# Fitting a nanobody to a tetratricopeptide repeat protein

A surface that mixes charged, polar and oily side chains poses an awkward problem: a binder must cover the oily parts without stripping water from polar groups it cannot partner. The target here, a tetratricopeptide repeat protein, presents such a surface across several helices. All structures and binding outcomes below are computed predictions, not measurements.

The target sequence: MDKSLDTRIGQILAQQLPPQASAKALNELGKQYQEQQDLDAAIACWEQSMACYGKPGFAQAQLMKAYNARRRQCSEAGDGKGLEQYSEKIDALMQQSKDAIRYGF

The starting nanobody: QVQLVESGGGLVQAGGSLRLSCAASRYILNYNPVAWFRRAPGKEREFVAAIGAGDGSTYYADSVKGRFTISRDHAKNTVSLQMNSLRPEDTAVYYCAISISPRVPFSSRRYHYWGQGTRVTVSA

Computed backbone of the complex, before any changes:
């Protein structure tokens, strides 16, 4: 029986690994959920990966792709609130990436 | 996916106190920076206070230092803002926000998740 998403993320974080190692483990967990067609769970994993290690890389790239896909889906469905929500997430992710490049995070 | 719900707003006389609360739907996101922003009518969102993910470092805007205290309750998956010695200038809608950054950002543009806001009105 698969454990809940929160339990699996929590188990990785409880190991108190170095930031890069925690991020790598969360990236792999997100890939597993993506392969299962659970994009929401994949996004949650990659968001937590960014919170561990915020430099541009795999998680940032996957989140940009996923947020843009969701924004397009919202636009096609006439979901104005969702369109705005994902546009804000994309902007926030871009600002975080600029800070990492500028300040060497 | 992540939902933020603010509570504790209301009407209070100057000099009074209020305690705002922010609850998140996912307890693991308590490991992320959390901030309070406020917006008075006709103004942009203004940074109020933040608490970091790691050691729980706290940050305050100069206008609220000594009067406001931010705290995190990991067991309840909540962040609170204790607001003392309230002034009419503190009147605003207060928003809770979460960043997916390892470090506390001070710009509202770097926050990924936002609550709906809770209104605080401080009467003279």

Residues are numbered sequentially along each chain, not by an antibody scheme. Each variant is built from, and compared with, the best design so far, called the parent sequence.

In the binder's CDR3 loop, Tyr111 grazes target Ala92, while His112 rests against target Tyr67, Lys89, Ala92 and Leu93 and hydrogen-bonds to the Lys89 backbone. How does Y111K/H112G affect the bound state? It is predicted to be greatly destabilised, with no reliable pose. Losing the histidine ring is a plausible cause, though the replacements are not separated.

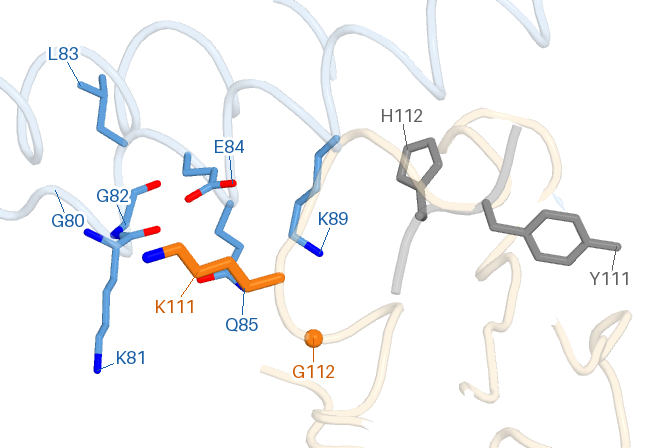
Y111K/H112G laid onto the parent's pose near target Lys81, Gln85 and Lys89, with old side chains gray, new ones orange and target residues blue. Throughout, dashed lines are the polar contacts of just the one model drawn; the text follows the consensus of the predictions, so the two can differ.

Leu29 in CDR1 has no lasting contact, but Tyr113 in CDR3 hydrogen-bonds to target Glu47 and leans on target Lys89. Would L29K/Y113S be preferred over the parent sequence? No, the parent is predicted to bind far better. No convincing complex emerges, perhaps because serine cannot match tyrosine's reach.

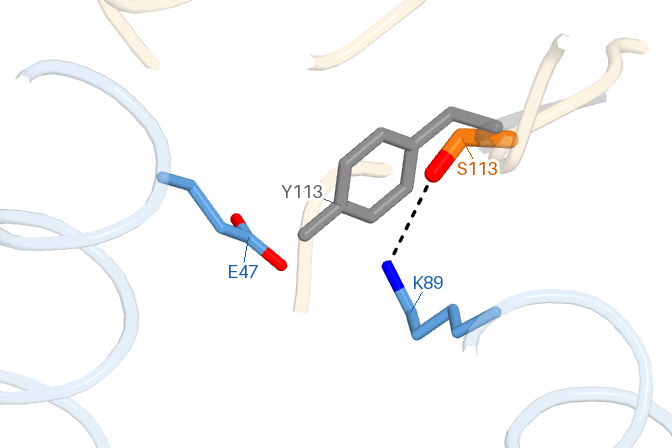
Y113S beside target Glu47 and Lys89.

In CDR3, Ser101 touches target Gln96, and Arg109 forms a salt bridge with target Asp91 while lying against Gln95. Is S101G/R109K expected to enhance or reduce affinity? To reduce it sharply. The binder finds no dependable placement; glycine may loosen the loop, or lysine may be a poor stand-in.

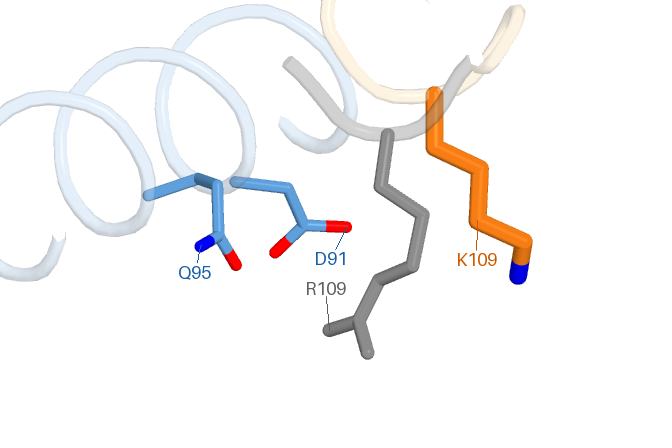
R109K beside target Asp91 and Gln95.

What is the net effect of S101W alone, at the serine facing target Gln96? A large loss in predicted binding. The pose becomes uncertain, suggesting that the loop cannot accommodate tryptophan's bulky rings here.

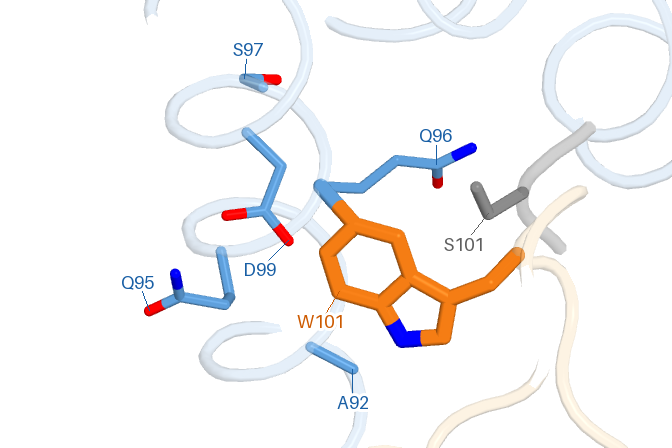
S101W near target Ala92, Gln96 and Asp99.

Binder Gly54 in CDR2 makes no steady contact, and Arg103 in CDR3 only brushes target Phe105. Does G54R/R103D compromise binding? No, predicted binding improves, and both replacements are carried forward. Arg54 remains unengaged, but Asp103 settles against target Phe105 and binder Arg110 reaches target Gln96, although binder Ile100 and His112 lose some contacts. The shorter aspartate may seat the loop better, but neither replacement can be credited alone.

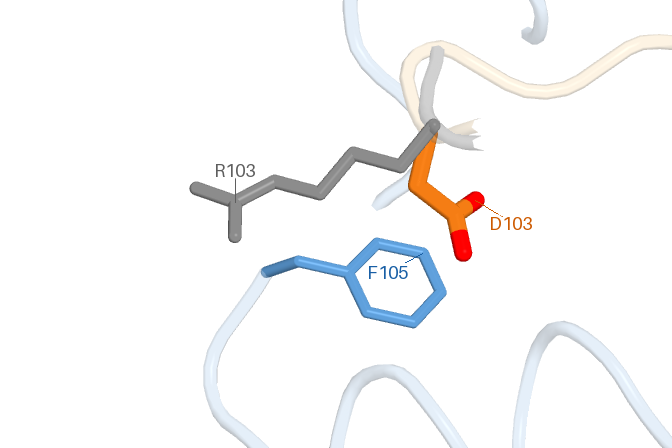
R103D beside target Phe105.

Binder Ser101 still touches target Gln96 in this parent sequence. What does S101W do to the bound state now? The modelled complex is again strongly destabilised. With no trustworthy pose, the changed loop seems no more welcoming to tryptophan.

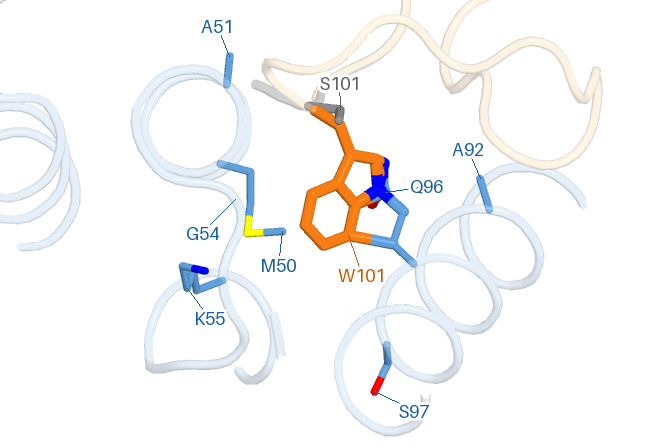
S101W near target Met50, Ala51 and Gln96.

Would S101T/D103K, changing the residues that meet target Gln96 and Phe105, be preferred? No, the parent sequence is expected to bind much better. Thr101 keeps its contact, but Lys103 only skims target Phe105, and binder Arg110 loses packing against target Gln96 and Asp99. Like the original arginine, a long positive side chain may sit poorly at 103.

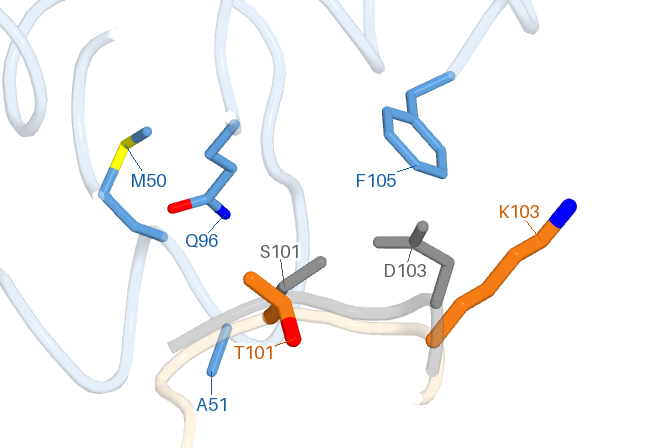
S101T/D103K near target Gln96 and Phe105.

Phe106 in CDR3 has no persistent target contact. Is F106R expected to raise or lower affinity? To lower it. Arginine finds no partner either, and binder His112 loses a backbone hydrogen bond to target Lys89, so the effect may be indirect, through loop shape.

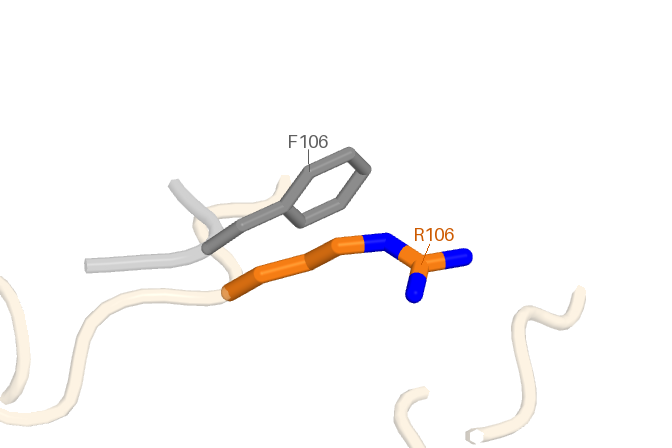
F106R, with no target residue close enough to draw.

Binder Arg110 lies along target Gln95, Gln96 and Asp99, forming a salt bridge with the last. What is the net effect of R110Y? A heavy loss in computed binding. Tyrosine hydrogen-bonds to target Gln95 and Asp99, but the salt bridge disappears and binder Asp103 leaves target Phe105. Neutral hydrogen bonds apparently cannot replace the charge pair.

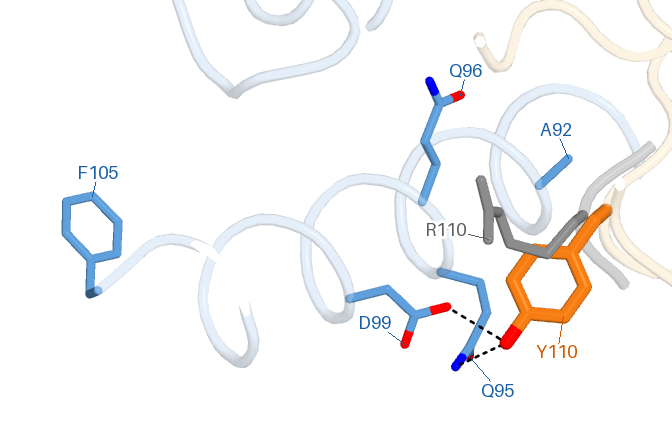
R110Y beside target Gln95, Gln96 and Asp99.

Binder Pro105, in CDR3, has no steady partner, unlike the salt-bridging Arg110. Does P105A/R110Y compromise binding? Yes, severely, in the prediction. Ala105 grazes target Ala100 and binder Phe106 reaches target Ile101 and Tyr103. Tyr110 lies against target Gln95 and Gln96, but the missing bridge to Asp99 probably outweighs these contacts.

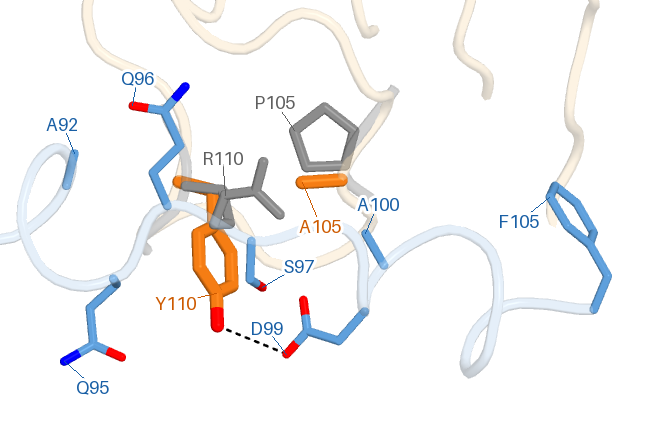
P105A/R110Y near target Gln95, Asp99 and Ala100.

How does S101W/R110Y, replacing the serine at target Gln96 and the arginine paired with target Asp99, affect the bound state? It is predicted to be far less stable. No credible pose results, so these individually harmful replacements do not appear to rescue each other.

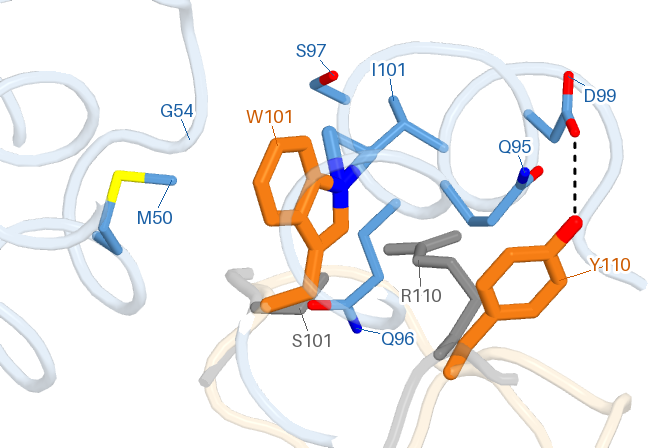
S101W/R110Y near target Met50, Gln96 and Asp99.

Would P105A alone, removing the unengaged proline, be preferred? No, the parent sequence is predicted to bind better. Alanine makes no lasting contact, and gains elsewhere, including binder Arg26 against target Met1, do not explain the decline. Proline may help by stiffening the loop.

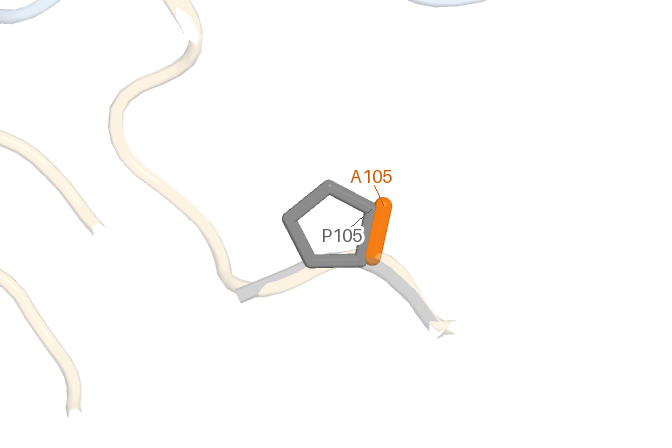
P105A, with no target residue close enough to draw.

Binder Phe106 lacks a steady contact, while His112 touches target Lys89 and Ala92 and makes backbone-mediated hydrogen bonds with Lys89 and Leu93. What is the net effect of F106R/H112F? A large gain in predicted binding, and this variant becomes the parent sequence. Phe112 nestles among target Met50, Tyr67, Lys89, Ala92 and Leu93, while Arg106 stays unengaged. Binder Ile100 gains packing against target Met50 and Ala51, and framework Arg45 pairs with target Glu88. Since F106R alone hurts the same parent, the gain points to phenylalanine, whose nonpolar ring probably suits this largely oily pocket better than histidine's.

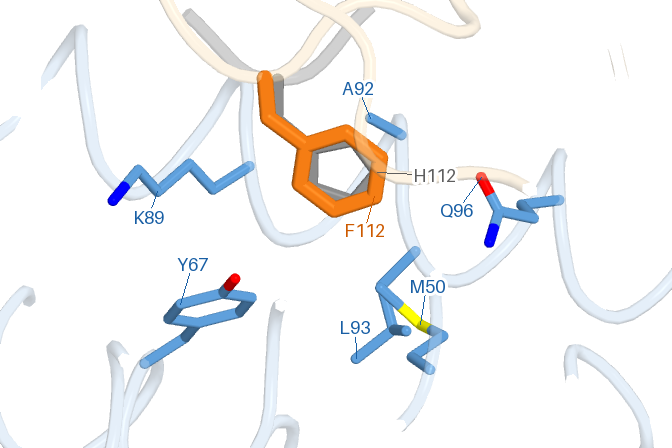
H112F among target Met50, Tyr67, Ala92 and Leu93.

Tyr31 in CDR1 rests on target Leu13, and binder Asp103 on target Phe105. Is Y31R/D103V expected to enhance or reduce affinity? To reduce it greatly. Both contacts survive, but binder Arg110 loses packing and Phe112 parts from target Met50. A charge beside leucine may be costly, or valine may distort CDR3.

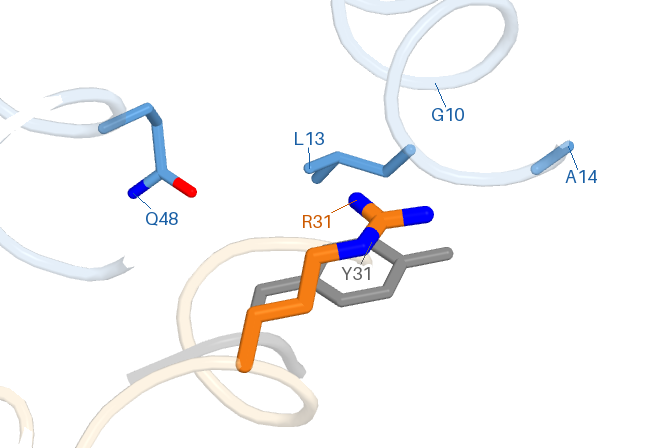
Y31R near target Leu13 and Gln48.

With binder Ser101 against target Gln96 and Phe112 in its pocket, what does S101F/F112I do to the bound state? The modelled complex is destabilised. The pose shifts: Phe101 reaches target Met50, Ala92 and Leu93, while Ile112 retains only Lys89. A ring supplied from position 101 seems an incomplete substitute for one at 112.

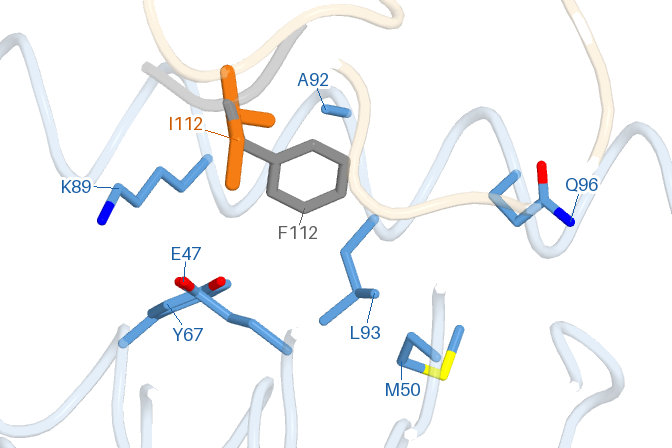
F112I near target Met50, Tyr67 and Lys89.

Tyr27 in CDR1 touches target Asp6, Ile9 and Gln48, and its backbone hydrogen-bonds to Asp6. Would Y27K be preferred? Yes, it is predicted to bind better and is carried forward. Lysine keeps the Asp6 contacts and binder Tyr31 takes up target Ile9, although the binder loses its Arg45 salt bridge and a Tyr113 hydrogen bond to target Lys89. Positive charge near acidic Asp6 may help, even without a new salt bridge.

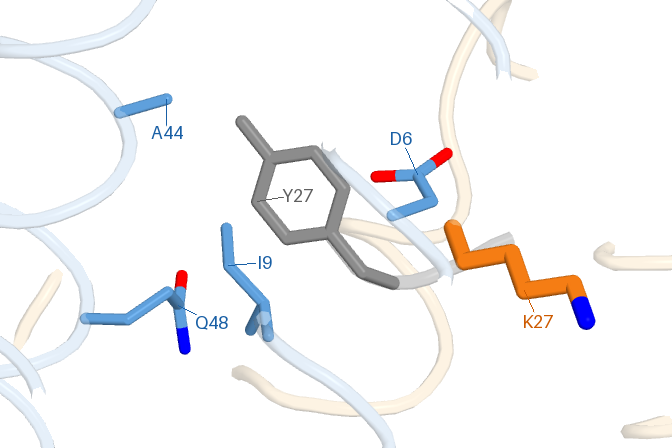
Y27K near target Asp6, Ile9 and Gln48.

Is S101M, at the serine beside target Gln96, expected to raise or lower affinity? To lower it steeply. Methionine reaches target Met50, but binder Ile100 loses its packing against target Met50 and Ala51. Even a flexible large side chain seems to displace its neighbour.

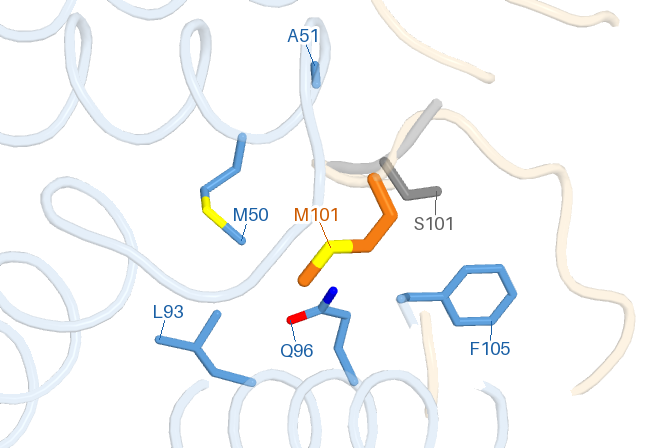
S101M near target Met50, Ala51 and Gln96.

Next to Ser101 and its contact with target Gln96, binder Pro102 fits against target Ala51, Gly54 and Phe105. What is the net effect of S101R/P102M? A major loss in predicted binding. No reliable pose remains, plausibly because the loop gains bulk while losing proline's rigidity.

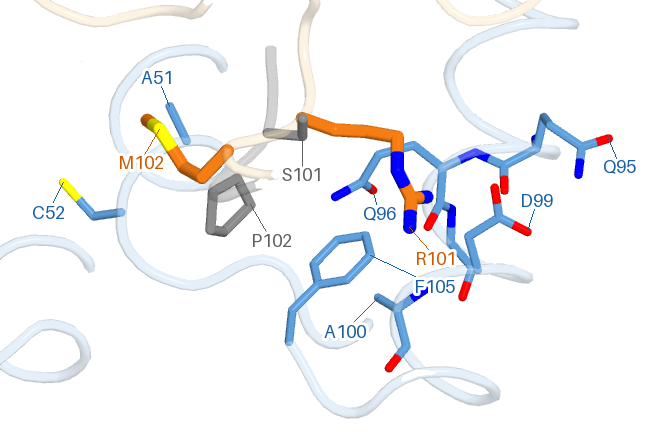
S101R/P102M laid onto the parent's pose near target Ala51, Gln96 and Phe105.

Binder Arg109 pairs with target Asp91. Does R109K compromise binding? No, predicted binding is about equal, and the parent sequence stays. Lysine only brushes target Asp91, Ala92 and Gln95, while binder Arg110 gains contact with target Phe105. This salt bridge appears dispensable, which casts suspicion on glycine in S101G/R109K, although that variant has a different parent.

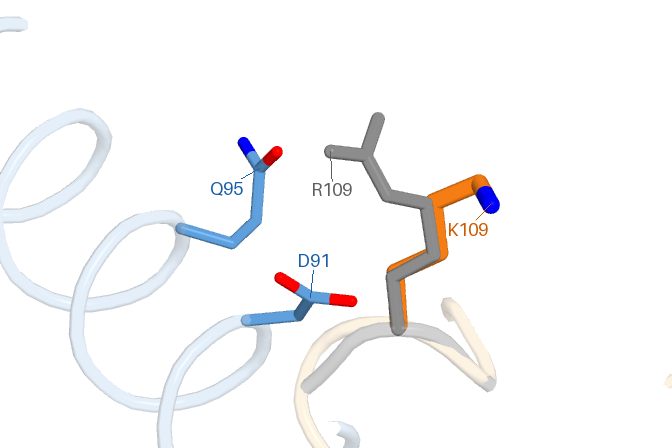
R109K beside target Asp91 and Gln95.

The best design overall carries Y27K/G54R/R103D/F106R/H112F. Its interface is confidently modelled, and it is predicted to bind far better than the starting nanobody.

The final sequence: QVQLVESGGGLVQAGGSLRLSCAASRKILNYNPVAWFRRAPGKEREFVAAIGARDGSTYYADSVKGRFTISRDHAKNTVSLQMNSLRPEDTAVYYCAISISPDVPRSSRRYFYWGQGTRVTVSA

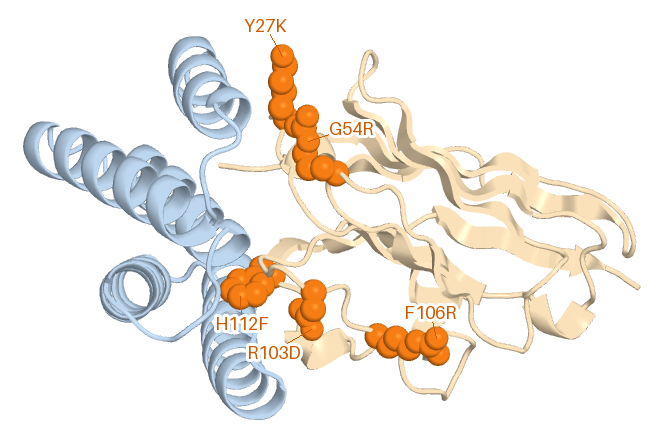
The final complex, with the target pale blue, the binder pale orange and side chains that differ from the start as orange spheres.

The predictions favor a binder anchored through CDR3. They favor phenylalanine at 112 for the pocket around target Met50, Tyr67 and Leu93, arginine at 110 for target Asp99, and a small serine at 101 between the packed Ile100 and Pro102. Binder Tyr113 at target Glu47 and Asp103 at target Phe105 also look worth keeping, though that evidence comes from paired replacements. In CDR1, the favored design sets Arg26 and Lys27 beside target Asp6, with Tyr31 covering target Ile9 and Leu13.

The predictions disfavor bulk at binder position 101, trading the charge at 110 for tyrosine, and removing the ring at 112 or the proline at 105. Extra contacts alone are a poor guide, since several variants gain them and still lose predicted binding.